# Fitting a helical minibinder to PA2169

An exposed helix is a difficult surface to grip. The site considered here, on a PA2169 family four-helix-bundle protein, presented a strip of hydrophobic side chains around a tryptophan, with an acidic patch nearby. A binder had to cover the greasy surface while accommodating the charges beside it. All structures and binding outcomes below came from prediction, and none was measured.

Target sequence: MATNHEINVEGLNHLVTIANDGEKGYNTAAEQAHNPILKAAFLRMAVERAEFAVELKGLVRLNGGDPDTGGGPVGALHRAWIDIKTALSSDDDKAILNECITGDKAAVNAYETELKDTYLPVEHRAVLERQLKIIKDALFTVESELRQLE

Starting binder, 65 residues: MSSSSSSSDDRRDRRELRRIDRLFDEAMRVYARGGLSGEQRRALKRFLRALEDEQAEVERRRRRR

Predicted starting complex, target first:
């Protein structure tokens, strides 16, 4: 049976992976975007996700664990899949925005799951809640940009 | 029957298996949709096989616990 400490560390490391995936996804979106306003927004969102990963790794340490360092073989496969999709997809900004929406919805679900399932101290939970709000705001922004193109 | 370390590893492995499943489903939808060149189909088949290999490796690790 896992301890609360082990559950907390595992949940936080799951979110480190989610943040790293988000950074890769938004950097890829920025590289592909044609609209310079979208490109700038995607770069900002990638920076936010990189900052989340740093904060989450700090929380892992404060909860007595070791942060995941490389994501392992499954992480590498996920990053390879992003590159494959990019090579196969059209470069139009609608397709790019749809991929961002898919990624951010997955991130929202992951954060909500870990907020429900972990036993983090209140101040650590507040970090996750702040990050989740930023992800939801980004999702709303990307959804709004997609609607403007349709 | 050892529970504490094994339980943590088991949860990690289940998360990895779920990630592999999602990647597999997404890649299979692209493959089944069609419209790929022969080289693109072969590249995607290689990726799908890499996912299956990793799934088998994770499942093999779990059986040994």
């Amino acid at each position: 049976m896992a301890t609360n400490h082990e559950i907390n560390v595992e949940g936080l490391n799951h979110l480190v992976t989610i943040a790293n995936d988000g950074e890769k996804g938004y950097n890829t979106a920025a590289e592909q975007a044609h609209n310079p306003i979208l490109k700038a927004a995607f770069l900002r969102m990638a920076v936010e996700r990189a900052e989340f990963a740093v904060e989450l790794k700090g929380l892992v340490r404060l909860n007595g664990g070791d942060p995941d360092t490389g994501g392992g073989p499954v992480g590498a496969l996920h990053r390879a899949w992003i590159d494959i999709k990019t090579a196969l997809s059209s470069d139009d900004d609608k397709a790019i925005l749809n991929e961002c929406i898919t990624g951010d919805k997955a991130a929202v679900n992951a954060y909500e799951t870990e907020l429900k399932d972990t036993y983090l101290p209140v101040e650590h939970r507040a970090v996750l809640e702040r990050q989740l709000k930023i992800i939801k705001d980004a999702l709303f922004t990307v959804e709004s940009e997609l609607r403007q193109l349709e | 029957m050892s529970s504490s370390s094994s339980s943590s590893d088991d949860r990690r492995d289940r998360r990895e298996l779920r990630r592999i499943d999602r990647l597999f489903d997404e890649a299979m939808r692209v493959y089944a949709r069609g419209g790929l060149s022969g080289e693109q189909r072969r590249a995607l088949k290689r990726f799908l096989r890499a996912l299956e290999d990793e799934q088998a490796e994770v499942e093999r690790r779990r059986r040994r616990r």

The binder presented two helices joined by a loop. Each variant carried three swaps, always in the binder, and was compared with the incumbent, the best design up to that point.

## The hydrophobic strip around target Trp81

The first variant was Val30Ile/Leu36Arg/Phe47Tyr. Val30, in helix 1, lay against target Trp81, and Leu36, in the loop, touched target Leu88. Phe47, in helix 2, covered target Leu77, Trp81 and Ile84. Computed binding went down sharply, and no reliable pose emerged. Adding a charge and a hydroxyl beside nonpolar surface may have carried a desolvation cost.

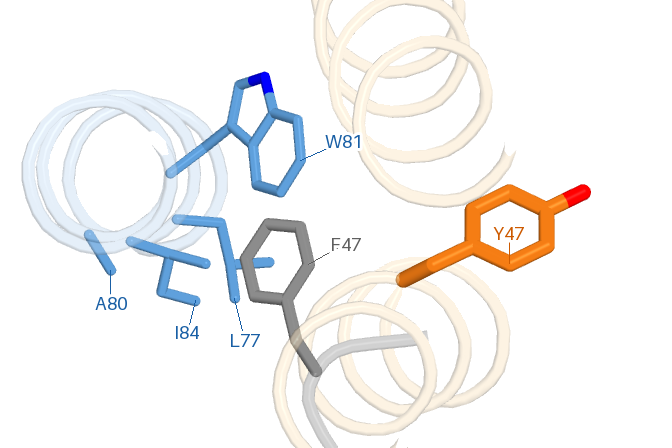
Phe47Tyr overlaid on the earlier pose near target Leu77, Trp81 and Ile84, with the old side chain gray, the new one orange and target residues blue. The close-ups each come from a single predicted structure, whose polar contacts are dashed; some don't hold up in repeat predictions, and the text doesn't count them.

Ser8Ala/Arg19Lys/Leu23Met altered helix 1. Ser8 grazed target Glu10, while Arg19 formed a salt bridge with target Asp21, touched Val74 and hydrogen-bonded to His78. Leu23 rested on target Leu77, His78 and Trp81. These swaps were predicted to stabilize the complex, and the variant became the incumbent. Ala8 settled against Glu10, Lys19 kept the salt bridge and lay against Val74 and His78, and Met23 retained leucine's partners. Binder Glu54 also reached target Val74, while binder Val30 left Trp81. Alanine's helix preference and methionine's flexibility could both have helped.

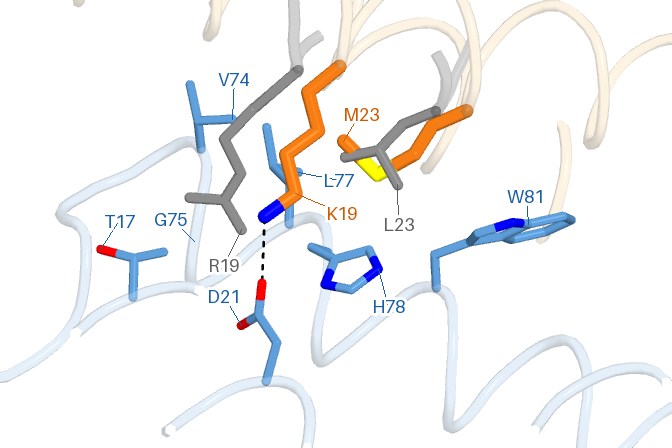
Arg19Lys and Leu23Met beside target Asp21, Val74, Leu77, His78 and Trp81.

In Glu26Arg/Leu51Thr/Glu54Gln, the original Glu26 of helix 1 lay against target Trp81, hydrogen-bonded to it and paired with target Lys85. On helix 2, Leu51 touched target Leu77, and Glu54 touched target Pro73, Val74 and Leu77. The combination was predicted to diminish binding severely. Its placement was uncertain, but arginine could have repelled Lys85, and threonine offered Leu77 less nonpolar surface.

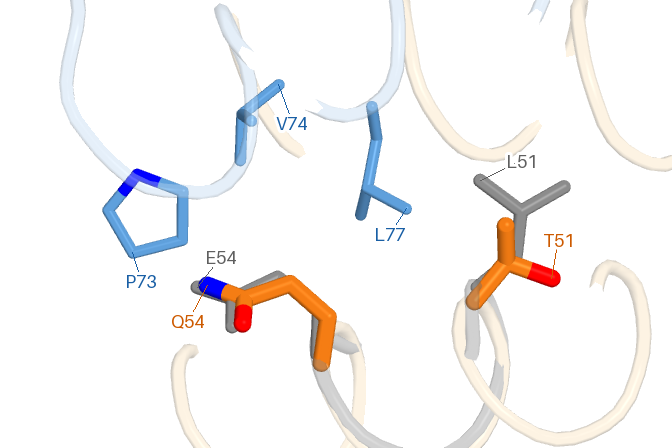
Glu54Gln and Leu51Thr overlaid on the earlier pose beside target Pro73, Val74 and Leu77.

## Helix 1, from target Glu10 toward Trp81

Ser4Gly/Arg12Lys/Glu16Asp preserved every charge. Ser4, near the N-terminus, had no lasting contact, Arg12 leaned on target Glu10, and Glu16 touched target Val74. Computed binding went up, making this the new incumbent. Gly4 remained free, Lys12 and Asp16 kept the same partners, and binder Arg11 gained contact with Glu10. The shorter side chains may have fitted more easily, though such similar contacts explained little.

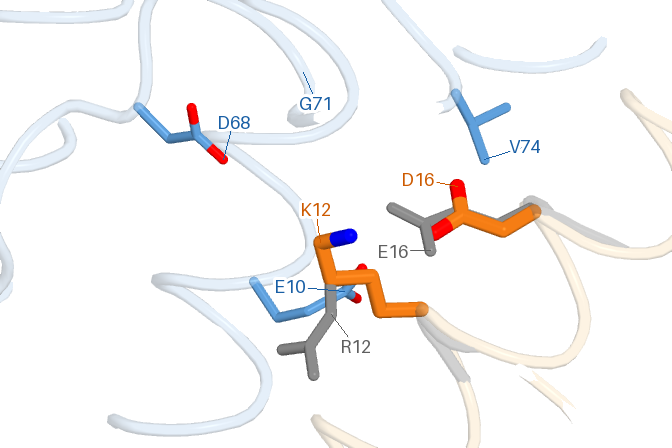
Arg12Lys and Glu16Asp with target Glu10, Asp68, Gly71 and Val74.

Ala8Lys/Arg15Leu/Phe47Val reached into both regions of the site. Ala8 touched target Glu10, and Phe47 covered the hydrophobic strip. Arg15 formed salt bridges with target Glu10 and Glu114, and both rested against and hydrogen-bonded to target His14. The model predicted a strongly destabilized complex, with no dependable pose. Leucine could not reproduce arginine's polar interactions, and valine was probably too small to replace the ring.

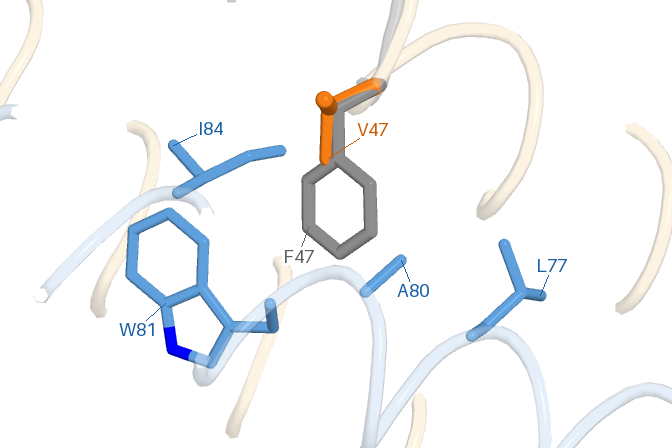
Phe47Val overlaid on the earlier pose near target Leu77, Ala80, Trp81 and Ile84.

Next came Asp16His/Arg22Ser/Ala27Ile. Asp16 touched target Val74, Arg22 had no persistent partner, and Ala27 sat against target Trp81. Computed binding fell a long way. Yet His16 and Ile27 kept those partners, and Ser22 stayed free. Binder Leu44 gained target Leu88, while binder Lys12 lost Glu10. The contacts did not account for so large a drop, although isoleucine may have crowded the tryptophan.

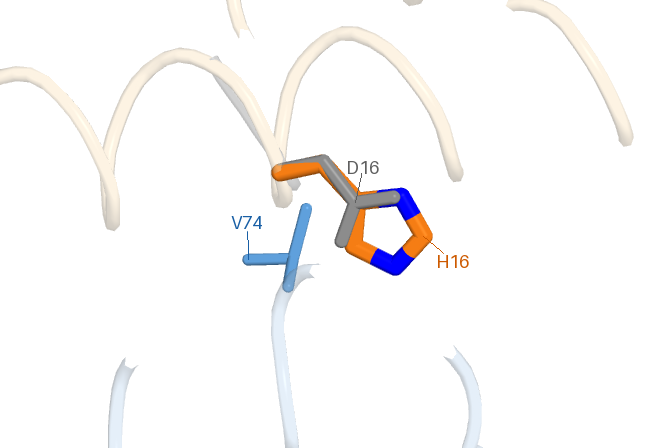
Asp16His beside target Val74, with the old binder overlaid on the new pose.

Arg11Tyr/Ala27Pro/Glu54Met replaced an arginine that was by then salt-bridged to target Glu10 and Glu114. Ala27 adjoined target Trp81, and Glu54 lay along target Pro73, Val74 and Leu77. The swaps were predicted to diminish binding. The pose shifted: Tyr11 touched target Glu6, while Pro27 and Met54 retained their neighbors. Binder Ala8 and Lys12 left Glu10, and binder Arg15 lost its bridge to it. New bridges, from binder Arg18 to Glu10 and binder Lys19 to target Asp68, apparently did not compensate. Proline may also have distorted helix 1.

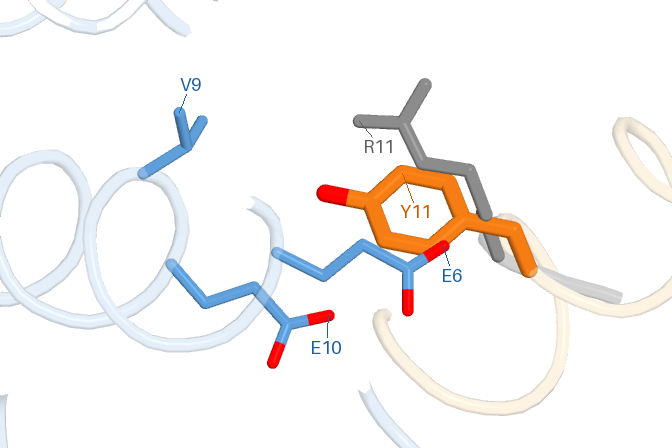
Arg11Tyr near target Glu6, Val9 and Glu10, with the old binder overlaid on the new pose.

## The binder's N-terminus and the surface around target Val74

In Met1Ser/Ser7Ile/Lys19Thr, Met1 had no regular partner, and Ser7 only brushed target Ala2 and Ile7. Lys19 paired with target Asp21 and touched Val74 and His78. This set was predicted to boost binding, and it became the incumbent. Ser1 stayed free, binder Ile7 met target Ile7, and binder Arg11 shifted its packing from Glu10 to that same isoleucine while remaining salt-bridged. Thr19 touched only Val74. The new hydrophobic contact plausibly helped, and the Asp21 bridge appeared dispensable in this setting.

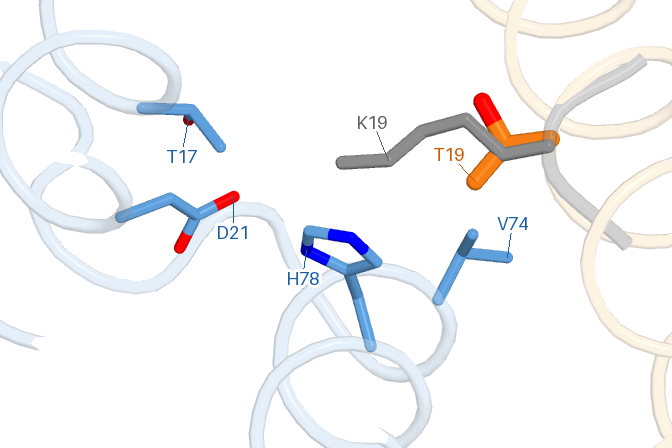
Lys19Thr among target Thr17, Asp21, Val74 and His78.

Thr19Lys/Leu51Phe/Glu57Val returned lysine to position 19. Thr19 touched target Val74, Leu51 touched target Leu77, and Glu57, in helix 2, had no stable contact. Computed binding dropped steeply, leaving no trustworthy pose. Earlier incumbents had carried Lys19, so suspicion fell more on helix 2, where phenylalanine may have been too bulky or valine may have weakened the helix.

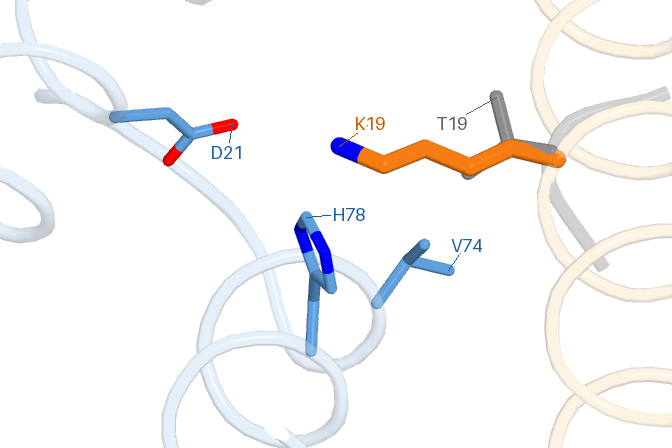
Thr19Lys near target Asp21, Val74 and His78.

Ala8Leu/Leu36Gln/Leu44Phe changed opposite ends of the interface. Ala8 touched target Glu6 and Glu10, Leu36 met target Leu88, and Leu44, in helix 2, met target Trp81. The variant was predicted to destabilize the complex greatly. Leu8 additionally reached target Ala2 and Ile7, and Phe44 reached Leu88. Binder Arg11 gained a hydrogen bond to the backbone of target Asp117, and binder Val30 returned to Trp81. However, Gln36 and binder Ile7 lost their partners. The larger side chains may have displaced better-fitting ones, so added contact need not have meant a better fit.

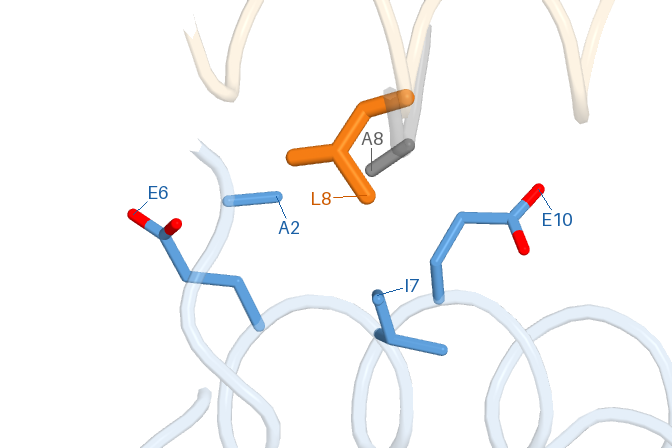
Ala8Leu beside target Ala2, Glu6, Ile7 and Glu10.

## Target Leu77 and the acidic patch

Asp16Phe/Phe47Leu/Leu51Pro involved the aspartate beside target Val74, the ring over target Leu77, Trp81 and Ile84, and the leucine against Leu77. A large fall in computed binding followed, and the binder could not be placed with confidence. Proline, which lacks a backbone amide hydrogen, probably disrupted helix 2 close to the strip.

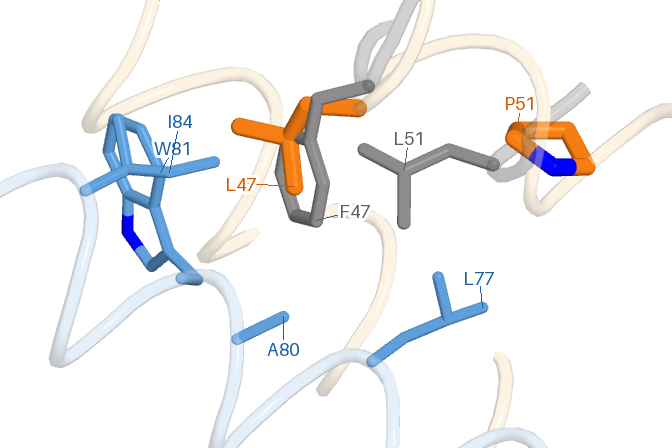
Phe47Leu and Leu51Pro overlaid on the earlier pose near target Leu77, Trp81 and Ile84.

Ser5Arg/Arg15Leu/Phe47Val repeated two earlier swaps. Ser5 made a hydrogen bond involving backbone with target Glu6, Arg15 engaged target Glu10, His14 and Glu114, and Phe47 covered the strip. Binding was predicted to diminish drastically, without a settled pose. The recurrence implicated the shared pair of swaps but could not separate them.

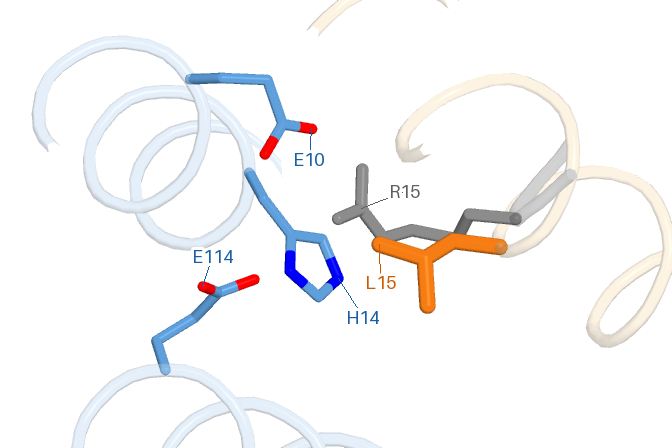
Arg15Leu with target Glu10, His14 and Glu114.

Arg15Pro/Glu26Val/Leu44Ala replaced the arginine at the acidic patch, the glutamate linking target Trp81 and Lys85, and a leucine against Trp81. Computed binding went far down, and no credible pose was found. The new side chains could form no salt bridges, alanine would cover less of the tryptophan, and proline likely strained helix 1.

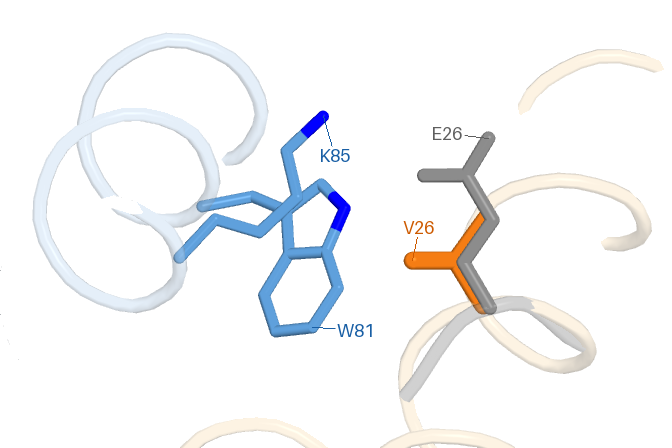
Glu26Val overlaid on the earlier pose beside target Trp81 and Lys85.

In Arg15Asn/Thr19Ile/Phe47Leu, the outgoing residues contacted the acidic patch, target Val74 and the strip, respectively. The complex was predicted to be much less stable. Leu47 kept the ring's partners and Ile19 added target Ala106, but Asn15 merely skimmed target Ile18, Ala106 and Asn109. Binder Arg11 moved toward target Thr113 and Asp117, binder Ile7 lost its contact, and binder Asp9 approached the like-charged target Glu10. Losing Arg15 may have let helix 1 slip.

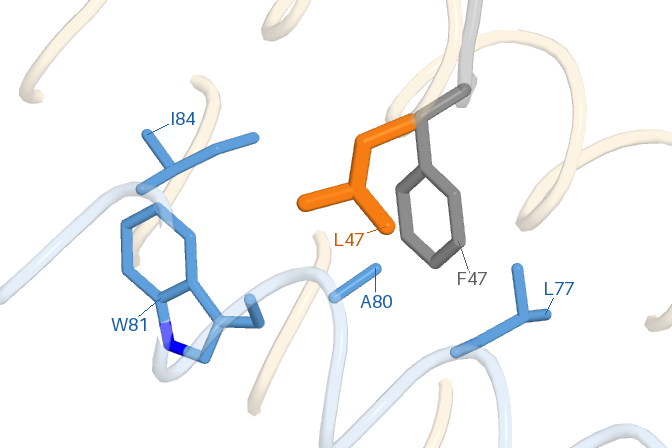
Phe47Leu against target Leu77, Ala80, Trp81 and Ile84.

## The flanks and center of the site

Arg11Val/Thr19Ile/Leu36Ile introduced β-branched hydrocarbon side chains. Arg11 touched target Ile7 and bridged to target Glu10 and Glu114, Thr19 touched target Val74, and Leu36 touched target Leu88. The swaps were predicted to diminish binding substantially. Val11 touched Glu10 without any charge pairing, Ile19 kept Val74, and Ile36 had no lasting partner. Binder Ile7 lost its contact, Ala8 left Glu10, and Arg15 lost its hydrogen bond to target His14. Arg11 may therefore have helped position its neighbors.

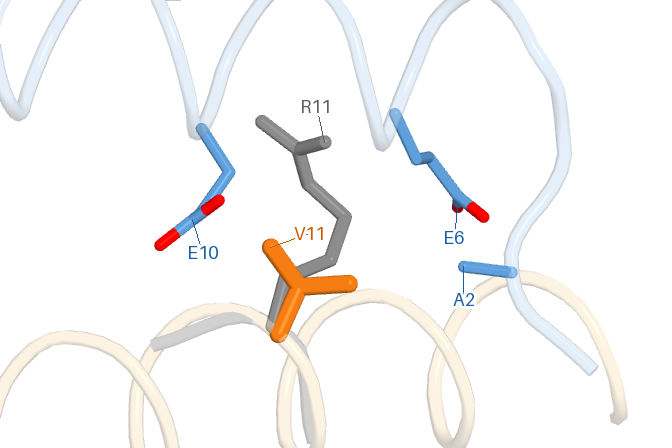
Arg11Val near target Ala2, Glu6 and Glu10, with the old binder overlaid on the new pose.

In Asp16Glu/Met23Ile/Leu51Pro, Asp16 touched target Val74, Met23 spanned target Leu77, His78 and Trp81, and Leu51 met Leu77. Computed binding declined heavily, and the pose was unresolved. Earlier incumbents had tolerated Glu16, which left proline in helix 2 and the less flexible isoleucine as likelier causes.

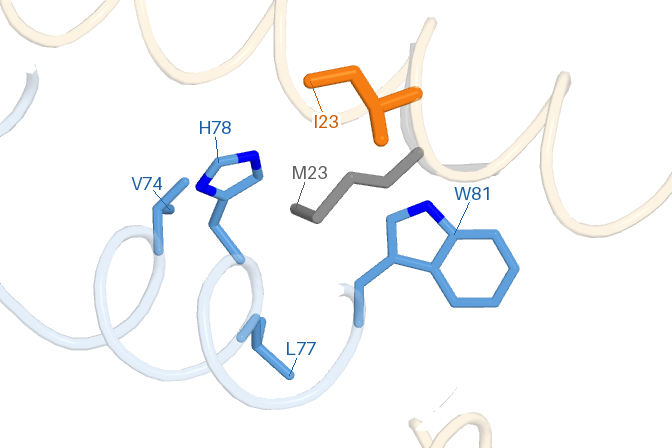
Met23Ile overlaid on the earlier pose beside target Val74, Leu77, His78 and Trp81.

## The whole interface

The best design was the incumbent produced by Met1Ser/Ser7Ile/Lys19Thr, which also carried Ser4Gly, Ser8Ala, Arg12Lys, Glu16Asp and Leu23Met. Its computed binding was far above that of the start, and its interface was predicted with confidence.

Final binder: SSSGSSIADDRKDRRDLRTIDRMFDEAMRVYARGGLSGEQRRALKRFLRALEDEQAEVERRRRRR

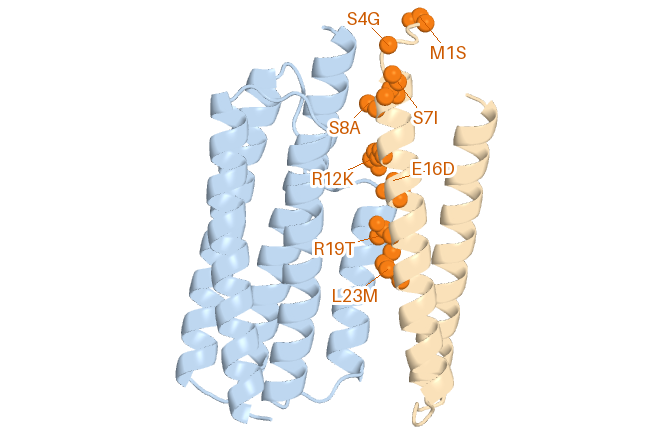
The final complex, with the target pale blue, the binder pale orange and side chains differing from the start as orange spheres.

Because swaps always came in groups, each position's preference remained an inference. Over target Leu77, Trp81 and Ile84, the predictions favored a nonpolar cover of binder Met23, a small Ala27, Leu44, an aromatic Phe47 and Leu51, with Leu36 reaching target Leu88. They favored an acid at binder position 26, serving target Trp81 and Lys85, and long cationic arginines at 11 and 15, facing target Glu10 and Glu114. Compact Asp16 and Thr19 suited target Val74, while a hydrophobic residue at binder position 7 and a small one at 8 suited the target's N-terminal helix.

The predictions argued against prolines within the helices, removing or reversing the charges at 11, 15 and 26, and polar replacements along the hydrophobic strip. They also disfavored shrinking Phe47 or adding bulk at binder positions 8, 27, 44 and 51.